# Changes to an antibody Fv against an acid-rimmed, non-polar groove on an NTF2-family protein

The site poses a mixed chemical problem. A strip of non-polar side chains lies between a helix and neighbouring strands, and acidic residues surround it. A binder has to fill the strip with non-polar groups while placing polar or basic groups where the acids can be answered. The target is a nuclear transport factor 2 family protein from Sphingomonadaceae; the binder is an antibody Fv, a heavy-chain and a light-chain variable domain.

Target sequence: MSDQGAVARRVAEKCRQFENRFRAGQLAVMVQEFYLPDAIMEGRELPAQIGHEAITRLFIEVREVCRSIEIEIDPITVIGPVAFGNITNRNTLMTGDVEIHRVLMIWQEKDGDWFVSRDFFFAEQGLLLSELDLVPLVERRPARNRKPRGQVASKAQAR

Starting Fv sequence: VH: QVQLQQSGAELVKPGASVKLSCTPSGFKLKNQVVQWVKQRPEQGLEWIGRIIVVNGKIKYDPKFQGKATITADTSSNTAYLQLSSLTSEDTAVYYCASVEVRILFIPRPDYWGQGTTVTVSS VL: DIEMTQSPSSLGVSVGEKVTMSCKSSQNIWNERYQKYQLAWYQQKPGQSPKLLIYWASTRVSGVPDRFTGTGSGTDFTLTISSVKAEDLAVYYCQQPDSDQRTFGAGTKLELK

Structures and binding effects alike are computed here; none has been measured. Residues are numbered sequentially along each chain, not by an antibody scheme.

On the target, V62, V65, C66, L93 and M94 form much of the non-polar strip, while E45, E61, D97, E99 and E124 supply acid around it. In the starting model, heavy-chain I103 in CDR-H3 reaches into the strip, and its backbone hydrogen-bonds to target E99. Heavy-chain K30, R102 and R108 form salt bridges with target D97, E99 and E45. Light-chain R33 in CDR-L1 pairs with target E61. This Fv is the first running best.

## 1. Heavy-chain R102L/L104I/F105M and light-chain Y34N

Three changes fall in CDR-H3 and one in CDR-L1. Following them, the complex with the target is predicted to be much less stable, and the running best stays as it was. Before the changes, heavy-chain R102 pairs with target E99, L104 lies against L58, V62, H101 and F121, and F105 meets E45 and H101. Light-chain Y34 makes only slight contact with L46 and P47. The variant has no reliably modelled placement, so its new contacts cannot be read. Losing the positive charge opposite E99 may contribute, but the four changes are not separated.

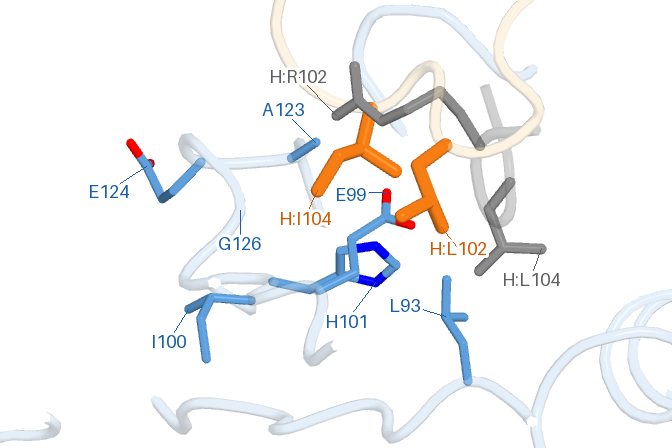
Heavy-chain L104I and R102L, with the old side chains in gray, the new ones in orange and target residues including E99, H101 and E124 in blue; the variant is laid onto the earlier design's pose. Dashes in these pictures mark polar contacts in a single prediction; a bond that most other predictions lack is treated as absent in the text.

## 2. Heavy-chain K30N/V54L

These changes sit in CDR-H1 and CDR-H2. One would expect the K30N/V54L variant, compared with the running best, to bind the target more weakly, so it is not carried forward. K30 packs against target T95 and pairs with D97; V54 lies against V65, M94 and T95. No dependable pose shows what replaces these contacts. Asparagine is uncharged, so a lost attraction to D97 is a plausible part of the result, though the effect of V54L is not isolated.

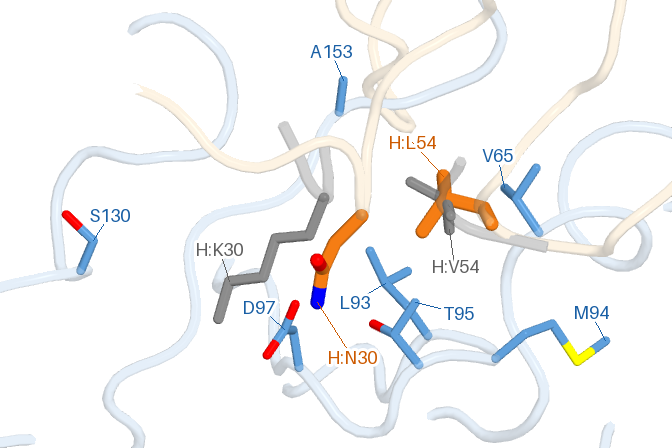
Heavy-chain V54L and K30N near target residues V65, M94, T95 and D97.

## 3. Heavy-chain N31R/I103L and light-chain R33L

The changes touch CDR-H1, CDR-H3 and CDR-L1. Under N31R/I103L with light-chain R33L, the interface with the target is predicted to become stronger, and this design becomes the running best. Heavy-chain residue 31 trades a hydrogen bond to target D97 for packing against it. L103 keeps C66, N91, L93, E99 and H101 but leaves V62, and its backbone bond to E99 persists. Light-chain L33 gives up the salt bridge with E61, keeps its backbone bond to Q49 and adds contact with L46. A non-polar side chain plausibly suits L46 and L58 better, but the pose shifts and the gain belongs to the set.

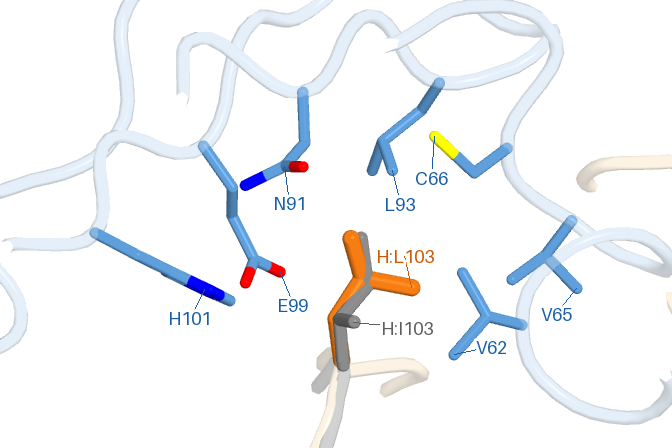
Heavy-chain I103L among target residues V62, C66, L93, E99 and H101.

## 4. Heavy-chain R31S/L103I

Here CDR-H1 receives a serine and CDR-H3 returns to its starting isoleucine. The R31S/L103I variant's affinity for the target is estimated to be far lower than that of the running best, which therefore stands. S31 makes only slight contact with target T95, where R31 packed on D97. I103 regains V62 and keeps the other contacts of L103. Elsewhere, K30 loses its salt bridge with D97 and N55 its hydrogen bond to the backbone of E64, while V54 moves from V65 to M94. Those lost polar contacts may explain the drop better than residue 103 does, but the pair is not separated.

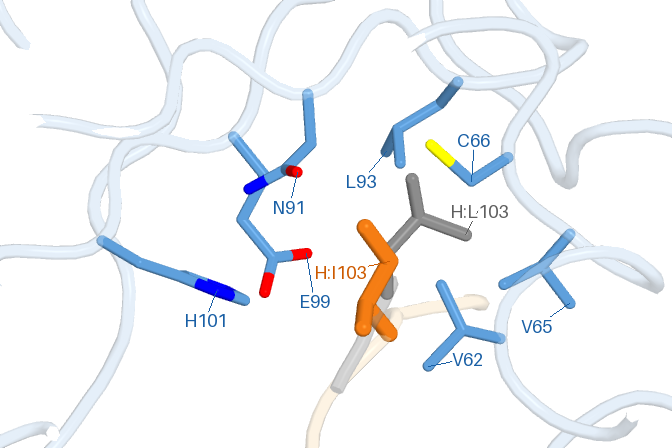
Heavy-chain L103I near target residues V62, C66, L93 and E99, with the old binder laid onto the new pose.

## 5. Heavy-chain L103K/I106E and light-chain L33K

Three non-polar contact residues, two in CDR-H3 and one in CDR-L1, become charged. As far as binding the target goes, the set is predicted to be strongly detrimental, and the running best is kept. L103 had filled the strip around target C66 and L93, I106 had packed on E45, and light-chain L33 had lain against L46, L58 and E61. The variant's placement is too uncertain to list new contacts. Charge is costly to bury among non-polar groups, which probably counts against the set, though no single change can be blamed.

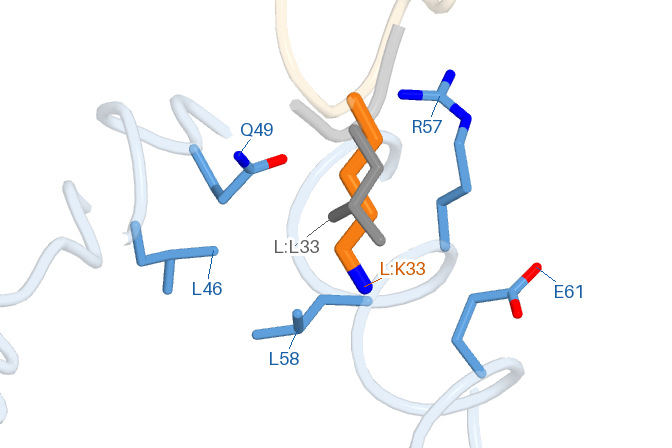
Light-chain L33K near target residues L46, Q49, L58 and E61, with the variant laid onto the earlier design's pose.

## 6. Heavy-chain R31M and light-chain L33Q

One change is in CDR-H1, the other in CDR-L1. Following R31M with light-chain L33Q, the complex with the target is predicted to be much less stable; the running best does not change. M31 leaves target D97 and packs on L93. Light-chain Q33 keeps the backbone bond to Q49 but loses the packing on L46, L58 and E61. Nearby, light-chain Q35 loses its hydrogen bond to the backbone of A48, while heavy-chain K57 gains contact with E64. Glutamine's polarity is a likely poor match for L46 and L58, but R31M came with it.

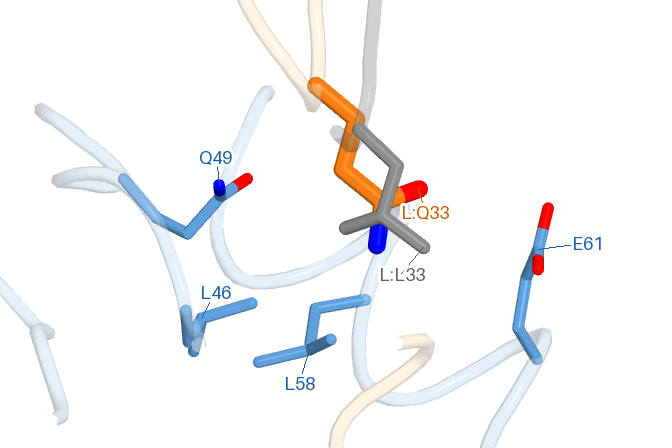
Light-chain L33Q near target residues L46, Q49, L58 and E61.

## 7. Heavy-chain V54A/R108D

The first change trims a side chain in CDR-H2; the second reverses a charge in CDR-H3. One would expect the V54A/R108D variant, compared with the running best, to bind the target more weakly, so it is set aside. A54 keeps target T95 and exchanges V65 for M94. R108 had a salt bridge with E45, while D108 has no steady contact. R31 gains a salt bridge with D97, but K30 loses its own, and N55 loses its bond to the backbone of E64. Aspartate cannot replace arginine's attraction to E45, a probable but not isolated cost.

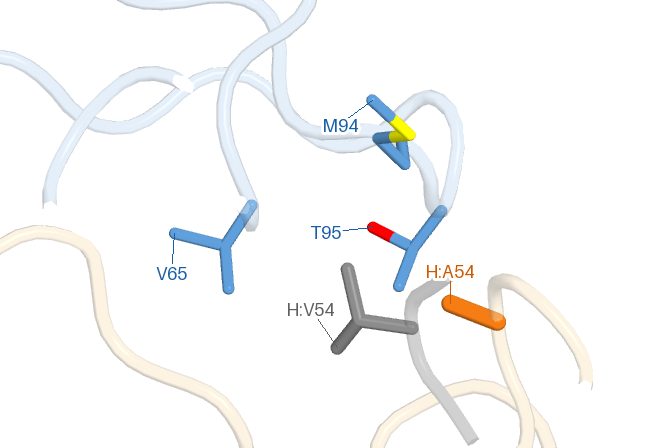
Heavy-chain V54A near target residues V65, M94 and T95.

## 8. Heavy-chain I52L and light-chain L33I

Both changes, in CDR-H2 and CDR-L1, exchange one non-polar side chain for another. Under I52L with light-chain L33I, the interface with the target is predicted to become stronger, and the pair is carried forward as the new running best. Heavy-chain L52 now packs on target V65, which I52 only grazed. Light-chain I33 keeps the backbone bond to Q49 and the packing on L58 and E61, and it exchanges L46 for R57. The added non-polar contact at V65 is a reasonable partial explanation, but the two changes were not tried apart.

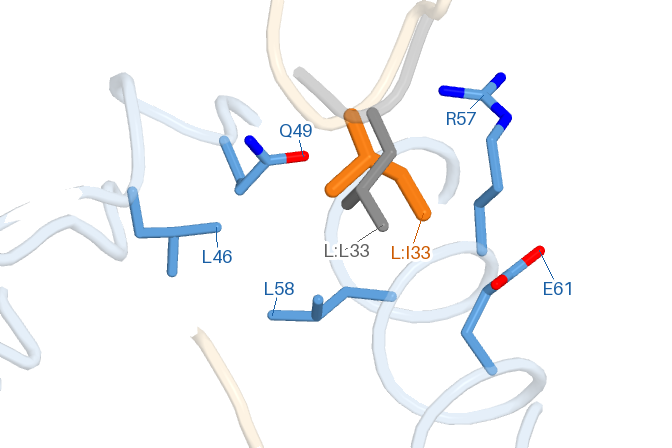
Light-chain L33I near target residues L46, Q49, R57, L58 and E61.

## 9. Heavy-chain K28S/R31S/I58T/E100K

Two changes are in CDR-H1, one in CDR-H2 and one in CDR-H3. The variant's affinity for the target is estimated to be higher than that of the running best, and it takes over that role. R31 had packed on target L93 and E99 and paired with E99; S31 instead hydrogen-bonds to D97. Residues 28 and 58 have no steady target contact before or after. K100 comes only lightly against D97, yet replacing an acid with a base there should ease repulsion. The pose differs, and the gain is shared by all four changes. R31S also appeared in the fourth design, with the opposite result, so serine's value depends on its surroundings.

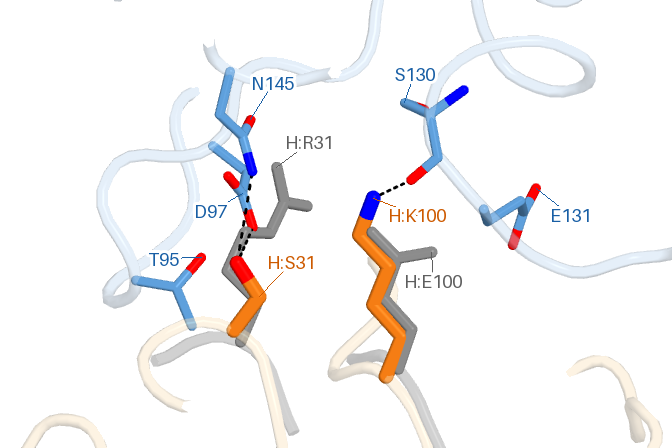
Heavy-chain R31S and E100K near target residues T95 and D97, with the old binder laid onto the new pose.

## 10. Heavy-chain F105G/I106L

These neighbours lie in CDR-H3. As far as binding the target goes, F105G/I106L is predicted to be detrimental, and the running best remains. F105 no longer had a steady target contact, and G105 has none either. L106 still packs on target E45, as I106 did. The visible loss is elsewhere: R102 gives up its salt bridge with E99. That lost charge pairing fits the result, though the contacts do not show which change causes it.

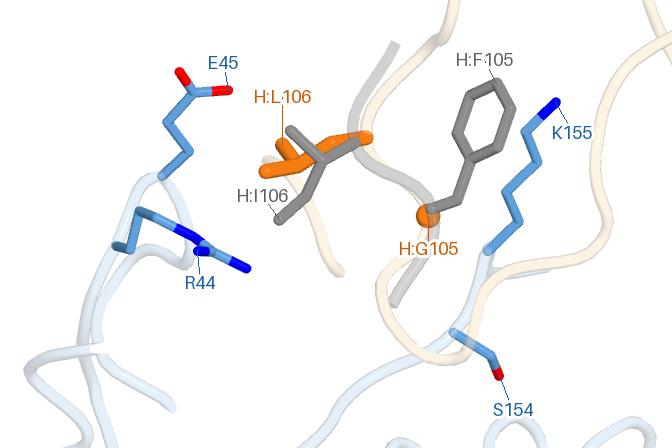
Heavy-chain F105G and I106L near target residues R44 and E45.

## 11. Heavy-chain K30G/V54P and light-chain V61Q

The changes fall in CDR-H1, CDR-H2 and CDR-L2. Following K30G/V54P with light-chain V61Q, the complex with the target is predicted to be less stable, and nothing is carried forward. Direct contacts hardly alter: residue 30 still just grazes target T95, P54 still packs on M94 and T95, and light-chain residue 61 has no steady contact. S31 gains T95 and L103 gains H101, but R102 loses its salt bridges with both E99 and E124. Losing those pairings is the likeliest visible cost.

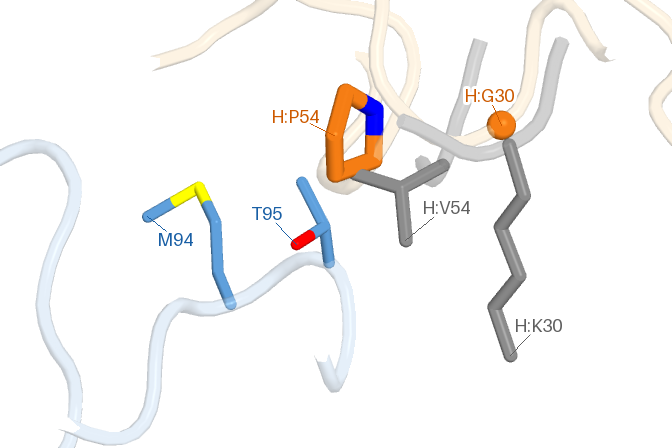
Heavy-chain V54P and K30G near target residues M94 and T95.

## 12. Light-chain I33S/Q35G/S62Y

Two changes are in CDR-L1 and one is in CDR-L2. One would expect this variant, compared with the running best, to bind the target much more weakly, so the earlier design is retained. S33 loses the backbone bond to target Q49 and the packing on R57, L58 and E61, leaving slight contact with L46 and P47. G35 loses P47 and the hydrogen bond to the backbone of A48. Y62 gains K147, and heavy-chain K100 gains a salt bridge with D97. These gains apparently do not offset the lost CDR-L1 contacts, though the three changes are unseparated.

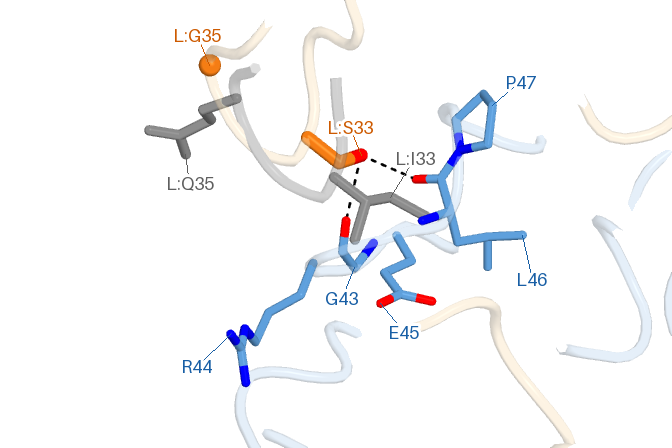
Light-chain I33S and Q35G near target residues E45, L46 and P47, with the old binder laid onto the new pose.

## 13. Heavy-chain V53A/I106L

The changes are in CDR-H2 and CDR-H3. Under V53A/I106L, the interface with the target is predicted to become much weaker, leaving the running best in place. Residue 53 has no steady target contact in either form, and L106 packs on E45 just as I106 did. V54 loses M94 and light-chain Y34 loses L46, while heavy-chain L103 and L104 gain H101. These modest exchanges do not explain so large a predicted drop.

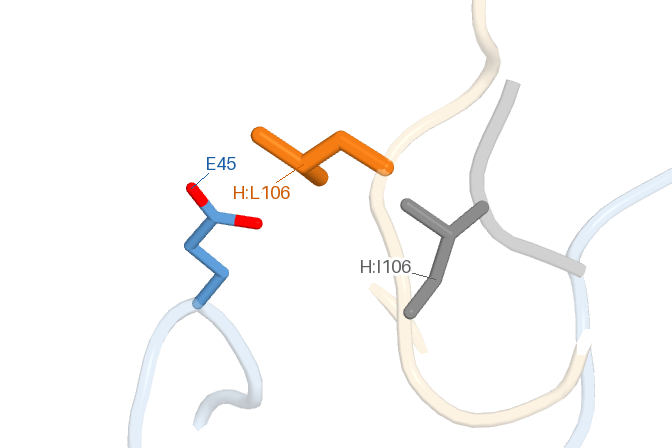
Heavy-chain I106L near target residue E45.

## 14. Heavy-chain F27W/V54I/R108K/P109E

The changes span CDR-H1, CDR-H2 and CDR-H3. The variant's affinity for the target is estimated to be far lower than that of the running best, and it is not adopted. I54 keeps target T95 but loses M94. R108 had touched E45 only slightly; K108 lies near R44, a like charge. Residues 27 and 109 have no steady contact in either form, and L103 gains H101. Repulsion between K108 and R44 may contribute, but four changes came together.

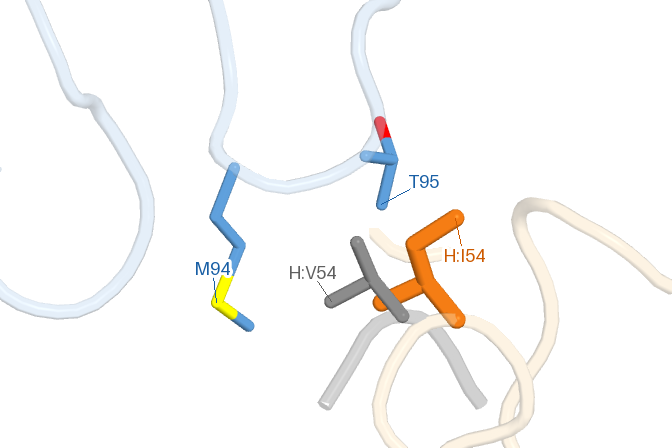
Heavy-chain V54I near target residues M94 and T95.

## 15. Heavy-chain L103T/R108F/Y111W and light-chain S62L

Three changes are in CDR-H3 and one is in CDR-L2. As far as binding the target goes, the set is predicted to be strongly detrimental, and the running best holds. T103 keeps V62, C66 and the backbone bond to E99, and adds V65 and a side-chain hydrogen bond to E99, but it loses N91 and L93. R102 loses its salt bridges with E99 and E124. Residues 108 and 111 give up slight contacts with E45 and E139, and light-chain residue 62 has none in either form. Threonine is smaller and more polar than leucine, a plausible but unisolated handicap in this strip.

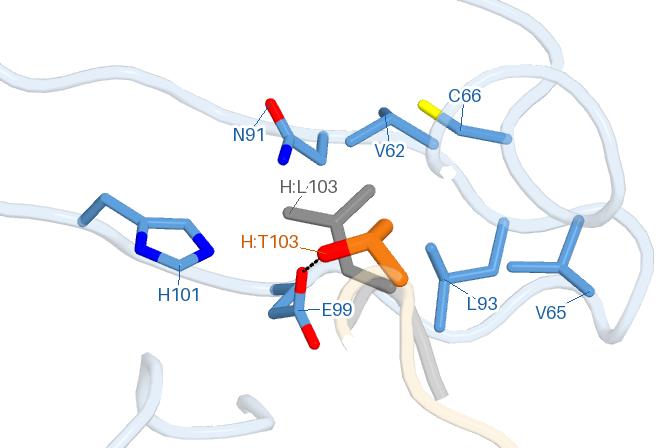
Heavy-chain L103T near target residues V62, V65, C66, L93 and E99.

## The best design and what this target wants

The overall best is the ninth design. Relative to the start, it carries heavy-chain K28S, N31S, I52L, I58T, E100K and I103L, and light-chain R33I. Its predicted affinity is far higher than the starting Fv's.

Final Fv sequence: VH: QVQLQQSGAELVKPGASVKLSCTPSGFSLKSQVVQWVKQRPEQGLEWIGRILVVNGKTKYDPKFQGKATITADTSSNTAYLQLSSLTSEDTAVYYCASVKVRLLFIPRPDYWGQGTTVTVSS VL: DIEMTQSPSSLGVSVGEKVTMSCKSSQNIWNEIYQKYQLAWYQQKPGQSPKLLIYWASTRVSGVPDRFTGTGSGTDFTLTISSVKAEDLAVYYCQQPDSDQRTFGAGTKLELK

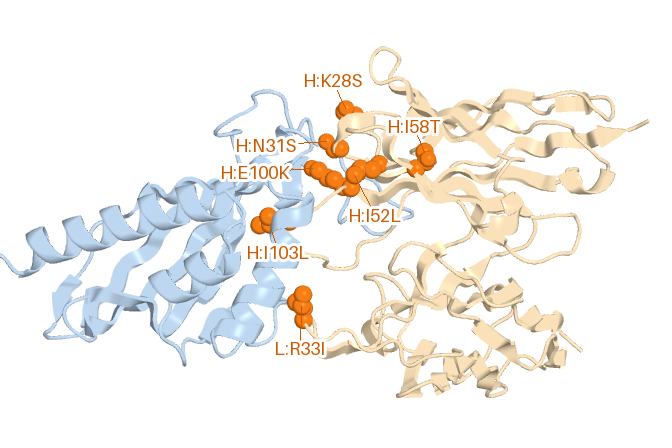
The whole final complex, with the target in pale blue, the binder in pale orange and the side chains that differ from the start as orange spheres.

The predictions favor a non-polar side chain at heavy-chain 103, set against target V62, C66 and L93. Leucine is in the best design; lysine and threonine appear only in weaker sets, and isoleucine's standing against leucine is unresolved. Light-chain 33 also favors a non-polar residue beside L58: leucine and isoleucine arrive with gains, while lysine, glutamine and serine arrive with losses. Heavy-chain L52 and V54 add non-polar contact near M94, and every replacement tried at 54 belongs to a weaker set.

Around this core, the predictions favor answering the acids. Heavy-chain R102 pairs with E99 and E124, and its pairing with E99 is missing in several weaker models. K100 places positive charge near D97. At position 31, serine can hydrogen-bond to D97, but its mixed record makes it no general rule. Light-chain Q35 is worth keeping for P47 and the backbone of A48.

What to avoid, on these predictions, is charge or added polarity at heavy-chain 103 and light-chain 33, and acid facing E45. Heavy-chain I106 is also best left alone, since both leucine and glutamate there came with losses. Nearly all these lessons come from combined changes, so they are strong hints rather than isolated effects.